# Side-chain swaps in a nanobody against Gar1

The target is the H/ACA RNA-protein complex protein Gar1 from the TACK group: MKNIGKIVHYTKFKVFVAESKRMVPLNTSIYDDRKRKIGVVTDVIGPINKPYLVIKPLVNKPEKYVGKEIYVLRVK

The starting binder, a nanobody numbered sequentially along its chain: QVQLVESGGGLVQVGGSLRLSCVVSGSVFEPLYEGWYRQAPGKRREMVADIILEDIINYAGSVKGRFTISRDNAKKTSYLQMNNVKPEDTGVYYCRLLTPNSYWGQGTQVTVSS

Predicted starting complex, target first:
């Protein structure tokens, strides 16, 4: 798994916003540091060199994930 | 239904100023994202300026220091103030809103002439 950034906010729209080191495709699965799937990318916004990911959470108590690092699977 | 309508485009001389407006209609709380994009002929649509989470403001390097994005919540309107315009600023300007559904306006033409 590859660290790509961190969750910076859980919004009133019930989505994560995360900083990312890189652009990722829509529908990319997002994982925590324990290799658990925690969400799916629904949009990529911001500048190309400083993108932000909008992520639909797949976890209970999403608020607890703010500040956590996020990971993607290695593409084969 | 959410609709975005851009206005304020037109002809402007090099070095001049222009203000674009994007009026949001429909049932929308404060969005998580507002963005202005532009597309010149033969080029891909590119982000010009945006506001993420109401307080993270980004600009494309080519417009930094010349353009300013802002919002009037009472009027549900986003603005792009374009100062010291250059020929390369010519294009169709689009506003975008994310709620998290994505909405686009139909665009407004800006033409910079000498």

Every structure and outcome here is a model's prediction, not an experimental finding.

## Isoleucine 52 to leucine, leucine 53 to methionine, asparagine 58 to tyrosine

Binder Ile52 touches target Ile45 and Tyr52, Leu53 meets target His9 and Val17, and Asn58 meets target Pro47. Keep these swaps or toss them?

Toss; predicted binding worsens sharply. The variant finds no reliable pose, and no single swap can be blamed.

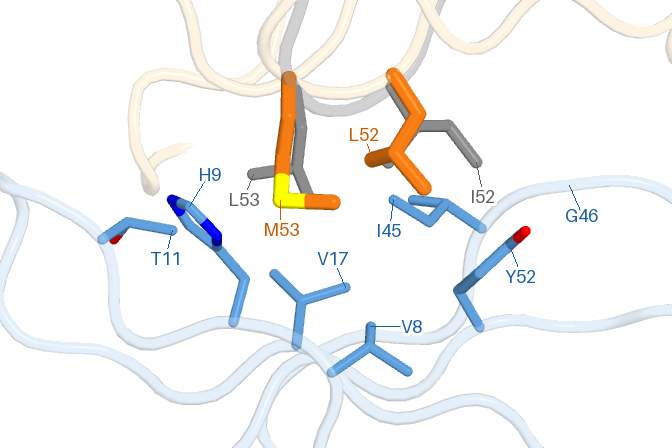
Isoleucine 52 to leucine and leucine 53 to methionine (old gray, new orange), near target His9, Val17, Ile45 and Tyr52 (blue). Dashes in these pictures mark polar contacts in a single prediction; the description keeps to bonds found in a majority of the models.

## Proline 100 to glutamate

Binder Pro100 rests against target Phe13 and Val15. What happens with glutamate here?

Predicted binding improves, making this the running best. Glu100 keeps only Phe13, but binder Leu32 gains target Thr11, and binder Thr99 gains Phe13. Removing the rigid proline may let the loop settle better.

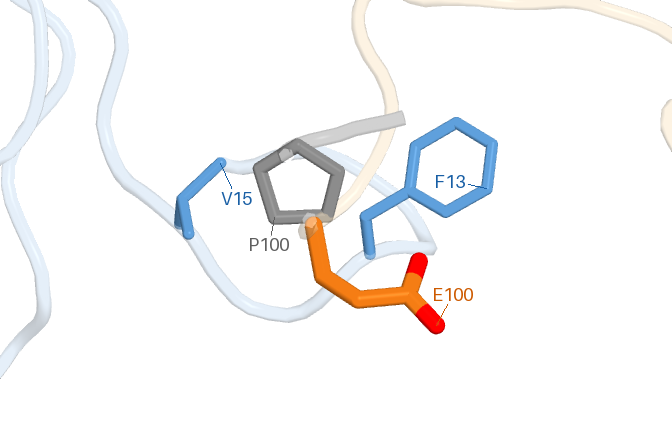
Proline 100 to glutamate, near target Phe13 and Val15.

## Glutamate 30 to aspartate, leucine 32 to isoleucine, leucine 53 to histidine

Binder Glu30 forms a salt bridge with target Lys12, Leu32 touches target Thr11 and Phe13, and Leu53 meets target His9 and Val17. Good idea or bad?

Bad; predicted binding drops steeply. Asp30 touches Lys12 without bridging, Ile32 keeps both partners, and His53 trades Val17 for Thr11. Losing either the bridge or the nonpolar contact could matter.

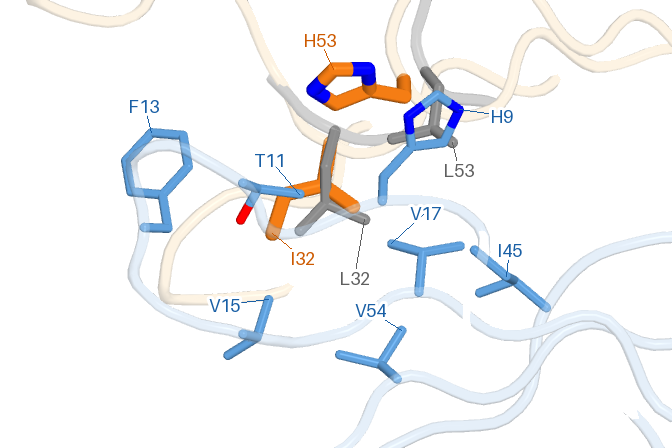
Leucine 32 to isoleucine and leucine 53 to histidine, near target His9, Thr11 and Phe13.

## Glutamate 30 to leucine, proline 31 to phenylalanine, glutamate 100 to lysine

Binder Glu30 pairs with target Lys12, while binder Pro31 grazes target Phe13 and Glu100 leans on it. Should these swaps be avoided?

Yes, modelled binding falls greatly. Leu30 touches Lys12 and Phe13, the other two keep their contacts, and binder Leu32 gains target Val54. The lost salt bridge or the charge reversal may be responsible.

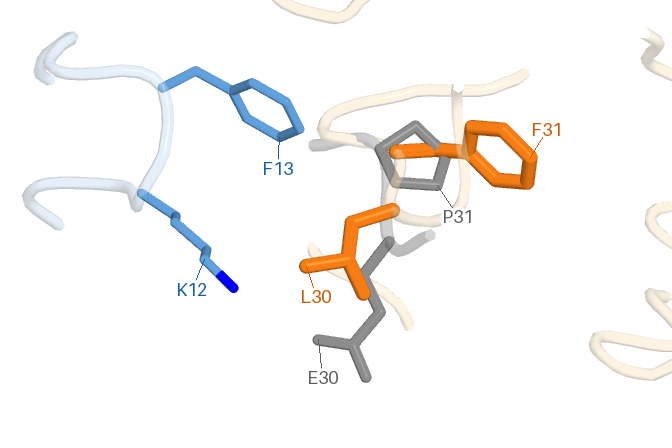
Glutamate 30 to leucine and proline 31 to phenylalanine, near target Lys12 and Phe13.

## Arginine 96 to serine

Binder Arg96 forms a salt bridge with target Asp43. Serine: keep or toss?

Toss; binding is predicted to be far weaker, with no dependable pose. Short, uncharged serine cannot replace a bridge that probably anchors the binder.

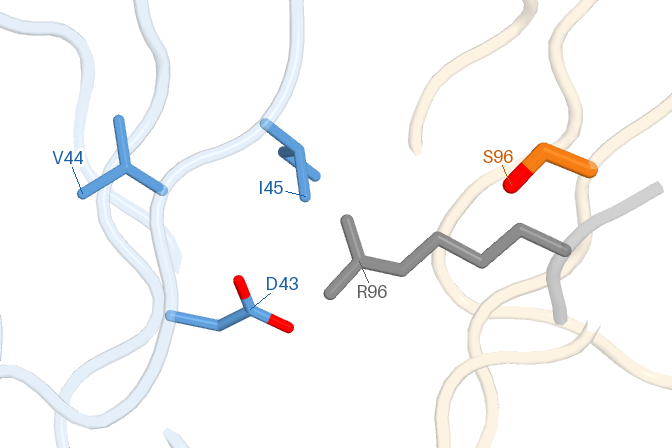
Arginine 96 to serine, near target Asp43.

## Tyrosine 33 to arginine

Binder Tyr33 lies against target Ile45. What happens when arginine takes its place?

Predicted binding deteriorates badly, and the binder's placement becomes uncertain. A flexible, charged side chain likely covers nonpolar Ile45 less well than a ring does.

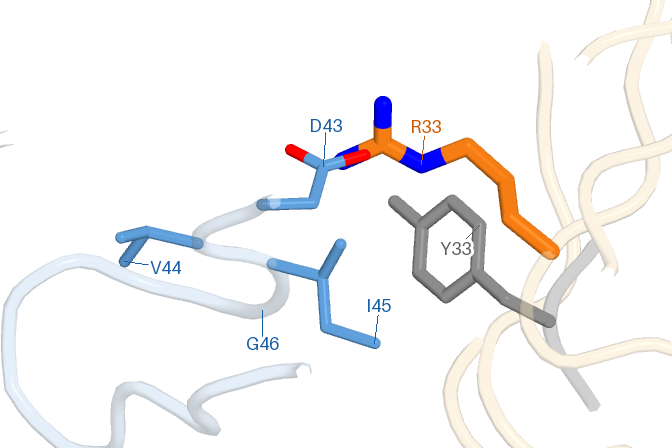
Tyrosine 33 to arginine, near target Asp43 and Ile45.

## Leucine 53 to asparagine, isoleucine 56 to histidine, asparagine 58 to alanine

Binder Leu53 touches target His9 and Val17, Ile56 meets target Tyr52, and Asn58 meets target Pro47. Is this combination a good idea?

No; expected affinity plunges, and no convincing pose emerges. Making two hydrophobic contact residues polar may be the cause, though alanine could contribute.

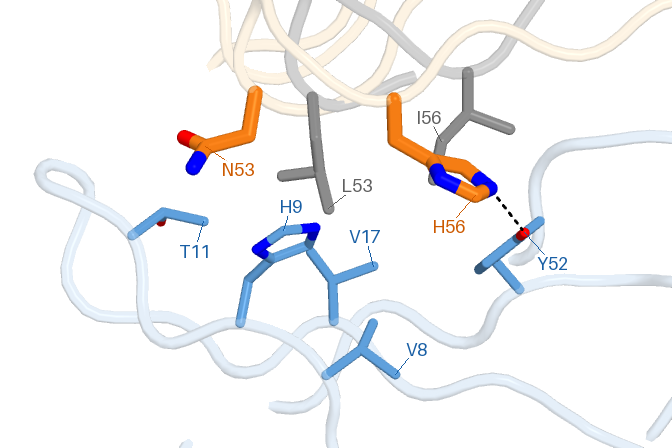
Leucine 53 to asparagine and isoleucine 56 to histidine, near target His9, Val17 and Tyr52.

## Leucine 32 to phenylalanine

Binder Leu32 contacts target Thr11 and Phe13. Should phenylalanine be avoided?

No, it boosts predicted binding and joins the running best. Phe32 keeps both partners and adds target Val15, Val17 and Val54, while binder Leu98 gains target Ile45. The larger ring appears to cover a hydrophobic patch on the target's strands more fully.

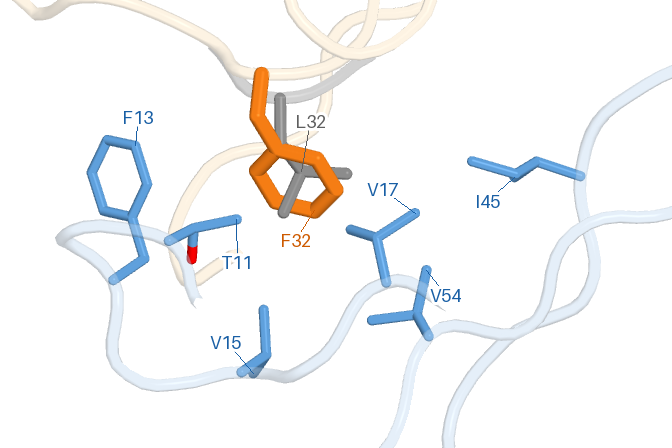
Leucine 32 to phenylalanine, near target Phe13, Val15, Val17 and Val54.

## Phenylalanine 32 to methionine, asparagine 58 to valine, arginine 96 to leucine

Binder Phe32 covers that patch, Asn58 touches target Pro47, and Arg96 pairs with target Asp43. Keep or toss?

Toss; computed binding is far worse, without a trustworthy pose. Losing the bridge again is a plausible cause, but the other swaps may share the blame.

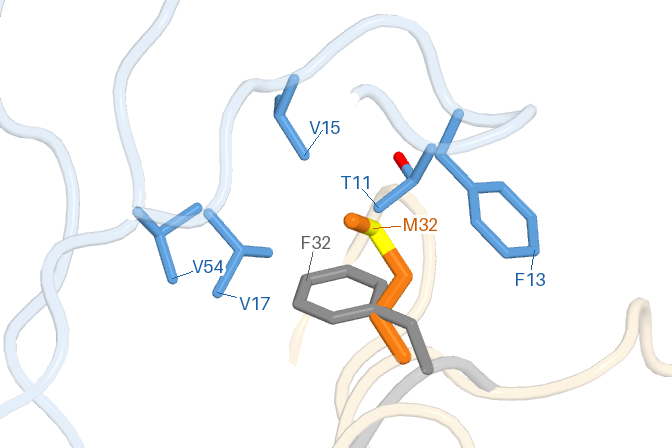
Phenylalanine 32 to methionine, overlaid on the earlier design's pose, near target Phe13, Val15 and Val54.

## Leucine 98 to phenylalanine

Binder Leu98 sits against target Ile45. What does phenylalanine do to binding?

It weakens predicted binding severely. Phe98 leaves Ile45 for target Asp43 and Val54, where its bulk may disturb the salt bridge's surroundings.

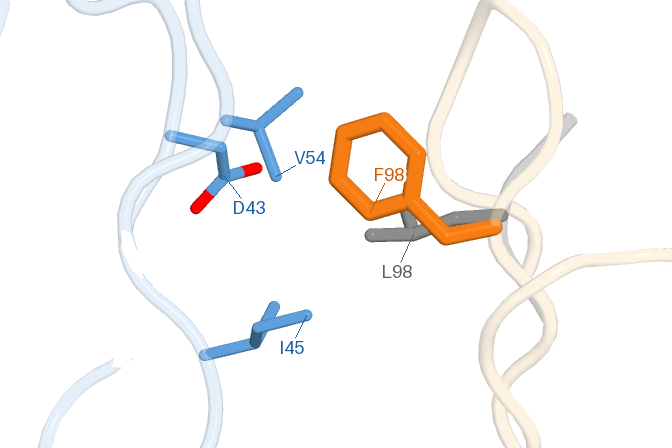
Leucine 98 to phenylalanine, near target Asp43, Ile45 and Val54.

## Tyrosine 33 to alanine, isoleucine 56 to leucine, threonine 99 to leucine

These binder residues touch target Ile45, Tyr52 and Phe13, respectively. Good idea or bad?

Bad; modelled binding drops heavily, and the pose is unresolved. Losing the Tyr33 ring is a likely contributor, though this variant does not isolate it.

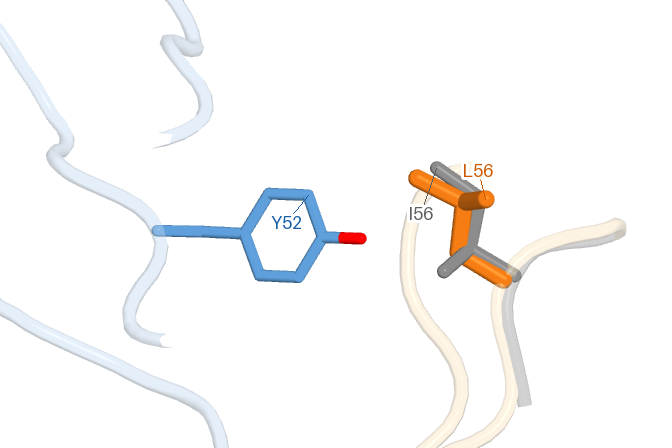
Isoleucine 56 to leucine, near target Tyr52.

## Isoleucine 52 to methionine

Binder Ile52 nestles against target Ile45 and Tyr52. Should methionine be avoided?

Yes, predicted binding drops. Met52 keeps both partners, but binder Ile56 loses target Tyr52. The longer, unbranched chain may unsettle its neighbor.

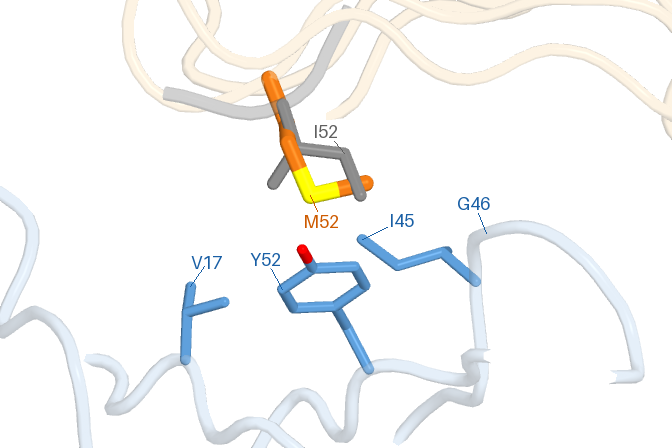
Isoleucine 52 to methionine, near target Ile45 and Tyr52.

## Phenylalanine 29 to aspartate, glutamate 30 to aspartate, glutamate 54 to glycine

Binder Phe29 and Glu54 have no lasting target contact, while Glu30 bridges to target Lys12. Keep or toss?

Keep; predicted binding improves, and all three enter the running best. Asp29 meets target Phe13, Asp30 only brushes Lys12 and Phe13, and Gly54 gains no partner. Binder Leu98 loses target Ile45. These contacts do not readily explain the gain.

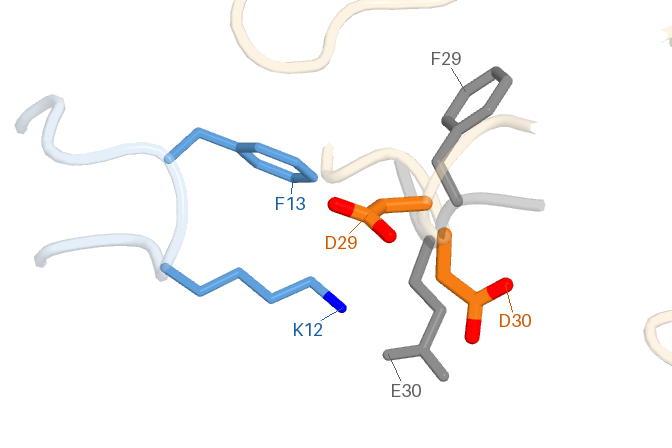
Phenylalanine 29 to aspartate and glutamate 30 to aspartate, near target Lys12 and Phe13.

## Leucine 53 to arginine

Binder Leu53 rests on target His9 and Val17. What happens with arginine?

Binding is expected to deteriorate sharply. Arg53 touches and hydrogen-bonds to His9 but loses Val17, suggesting that the new bond cannot repay the lost hydrophobic fit.

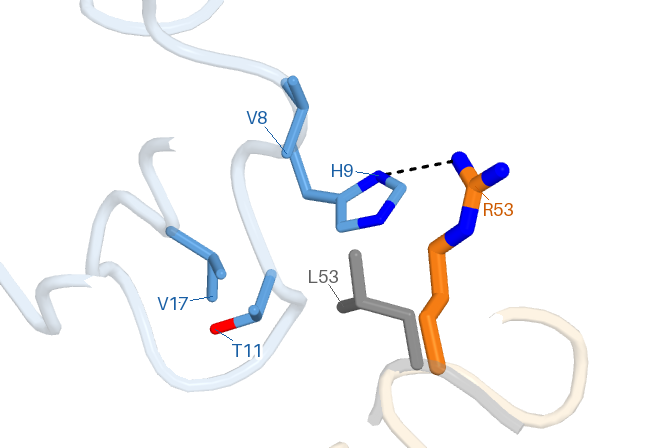
Leucine 53 to arginine, near target His9 and Val17.

## Glutamate 34 to alanine, aspartate 55 to threonine, serine 102 to alanine

None of these binder residues consistently touches the target. Good idea or bad?

Neither, really; predicted binding holds about steady, and the running best stands. The replacements also lack stable contacts, which probably explains it.

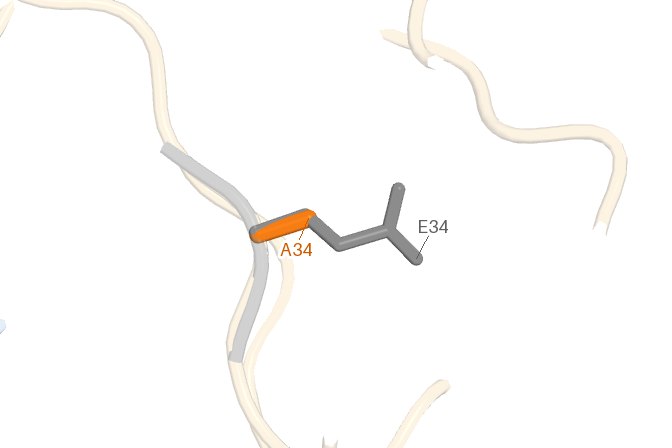
Glutamate 34 to alanine, with no target residue close enough to draw.

## Threonine 99 to tryptophan

Binder Thr99 touches target Phe13. Should tryptophan be avoided?

Yes, computed binding falls. Trp99 keeps Phe13, while binder Asp29 leaves it for a salt bridge with target Lys12. Binder Asp30 settles against Lys12, and Leu98 regains target Ile45. Given these gains, the contacts leave the decline unexplained.

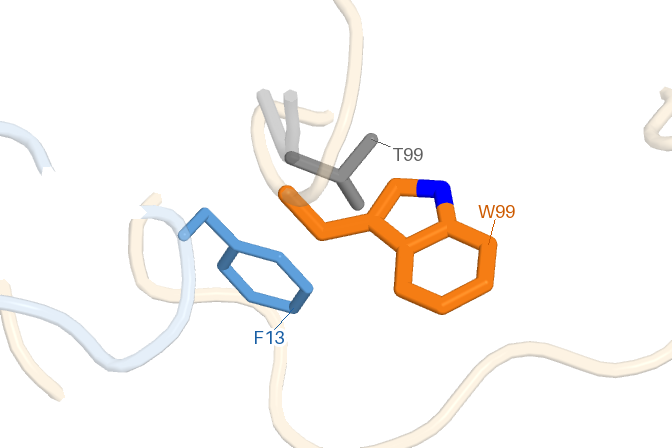
Threonine 99 to tryptophan, near target Phe13.

## Isoleucine 52 to threonine

Binder Ile52 contacts target Ile45 and Tyr52. Threonine: keep or toss?

Toss; predicted binding worsens greatly. Thr52 merely skims target Val17 and Ile45. Binder Asp30 bridges to target Lys12 and Leu98 regains Ile45, while binder Asp29 loses target Phe13. Threonine is probably too small and polar for this spot.

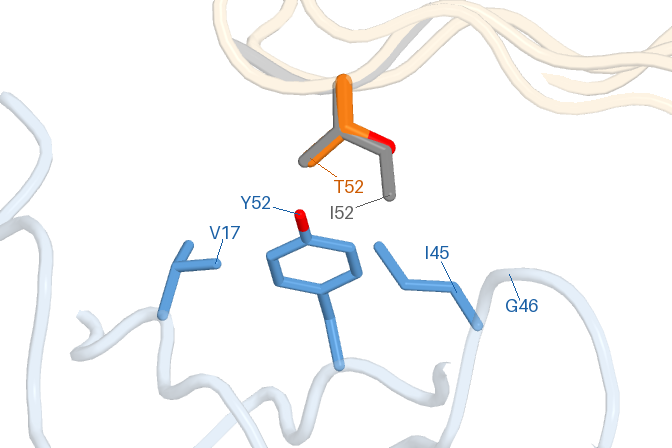
Isoleucine 52 to threonine, near target Val17, Ile45 and Tyr52.

## What Gar1 wants from a binder

The best design overall: QVQLVESGGGLVQVGGSLRLSCVVSGSVDDPFYEGWYRQAPGKRREMVADIILGDIINYAGSVKGRFTISRDNAKKTSYLQMNNVKPEDTGVYYCRLLTENSYWGQGTQVTVSS

It carries proline 100 to glutamate, leucine 32 to phenylalanine, and the trio of phenylalanine 29 to aspartate, glutamate 30 to aspartate and glutamate 54 to glycine. Its predicted binding is far better than the starting binder's, and its interface is modelled with confidence.

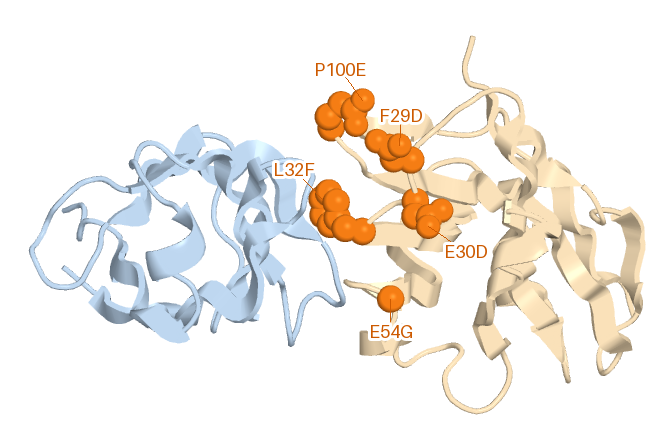
The final complex, with the target pale blue, the binder pale orange and changed side chains as orange spheres.

The predictions favor well-fitted hydrophobic side chains over the target's strands. Binder Phe32 covers the valine patch, Tyr33 and Ile52 meet target Ile45, and Leu53 spans target His9 and Val17. Beside them, binder Arg96 supplies a positive charge for target Asp43. Near target Phe13, glutamate is preferred to proline at binder position 100.

Binder Asp50 hydrogen-bonds to the backbone of target Gly46, Met47 and Asn58 touch target Pro47, and Ile56 touches target Tyr52. None of these is swapped alone, so their needs are less certain.

The predictions disfavor removing the charge at binder position 96, arginine at 33 or 53, methionine or threonine at 52, and bulky rings at 98 or 99. A salt bridge to target Lys12 appears dispensable, and extra contacts alone do not guarantee better predicted binding.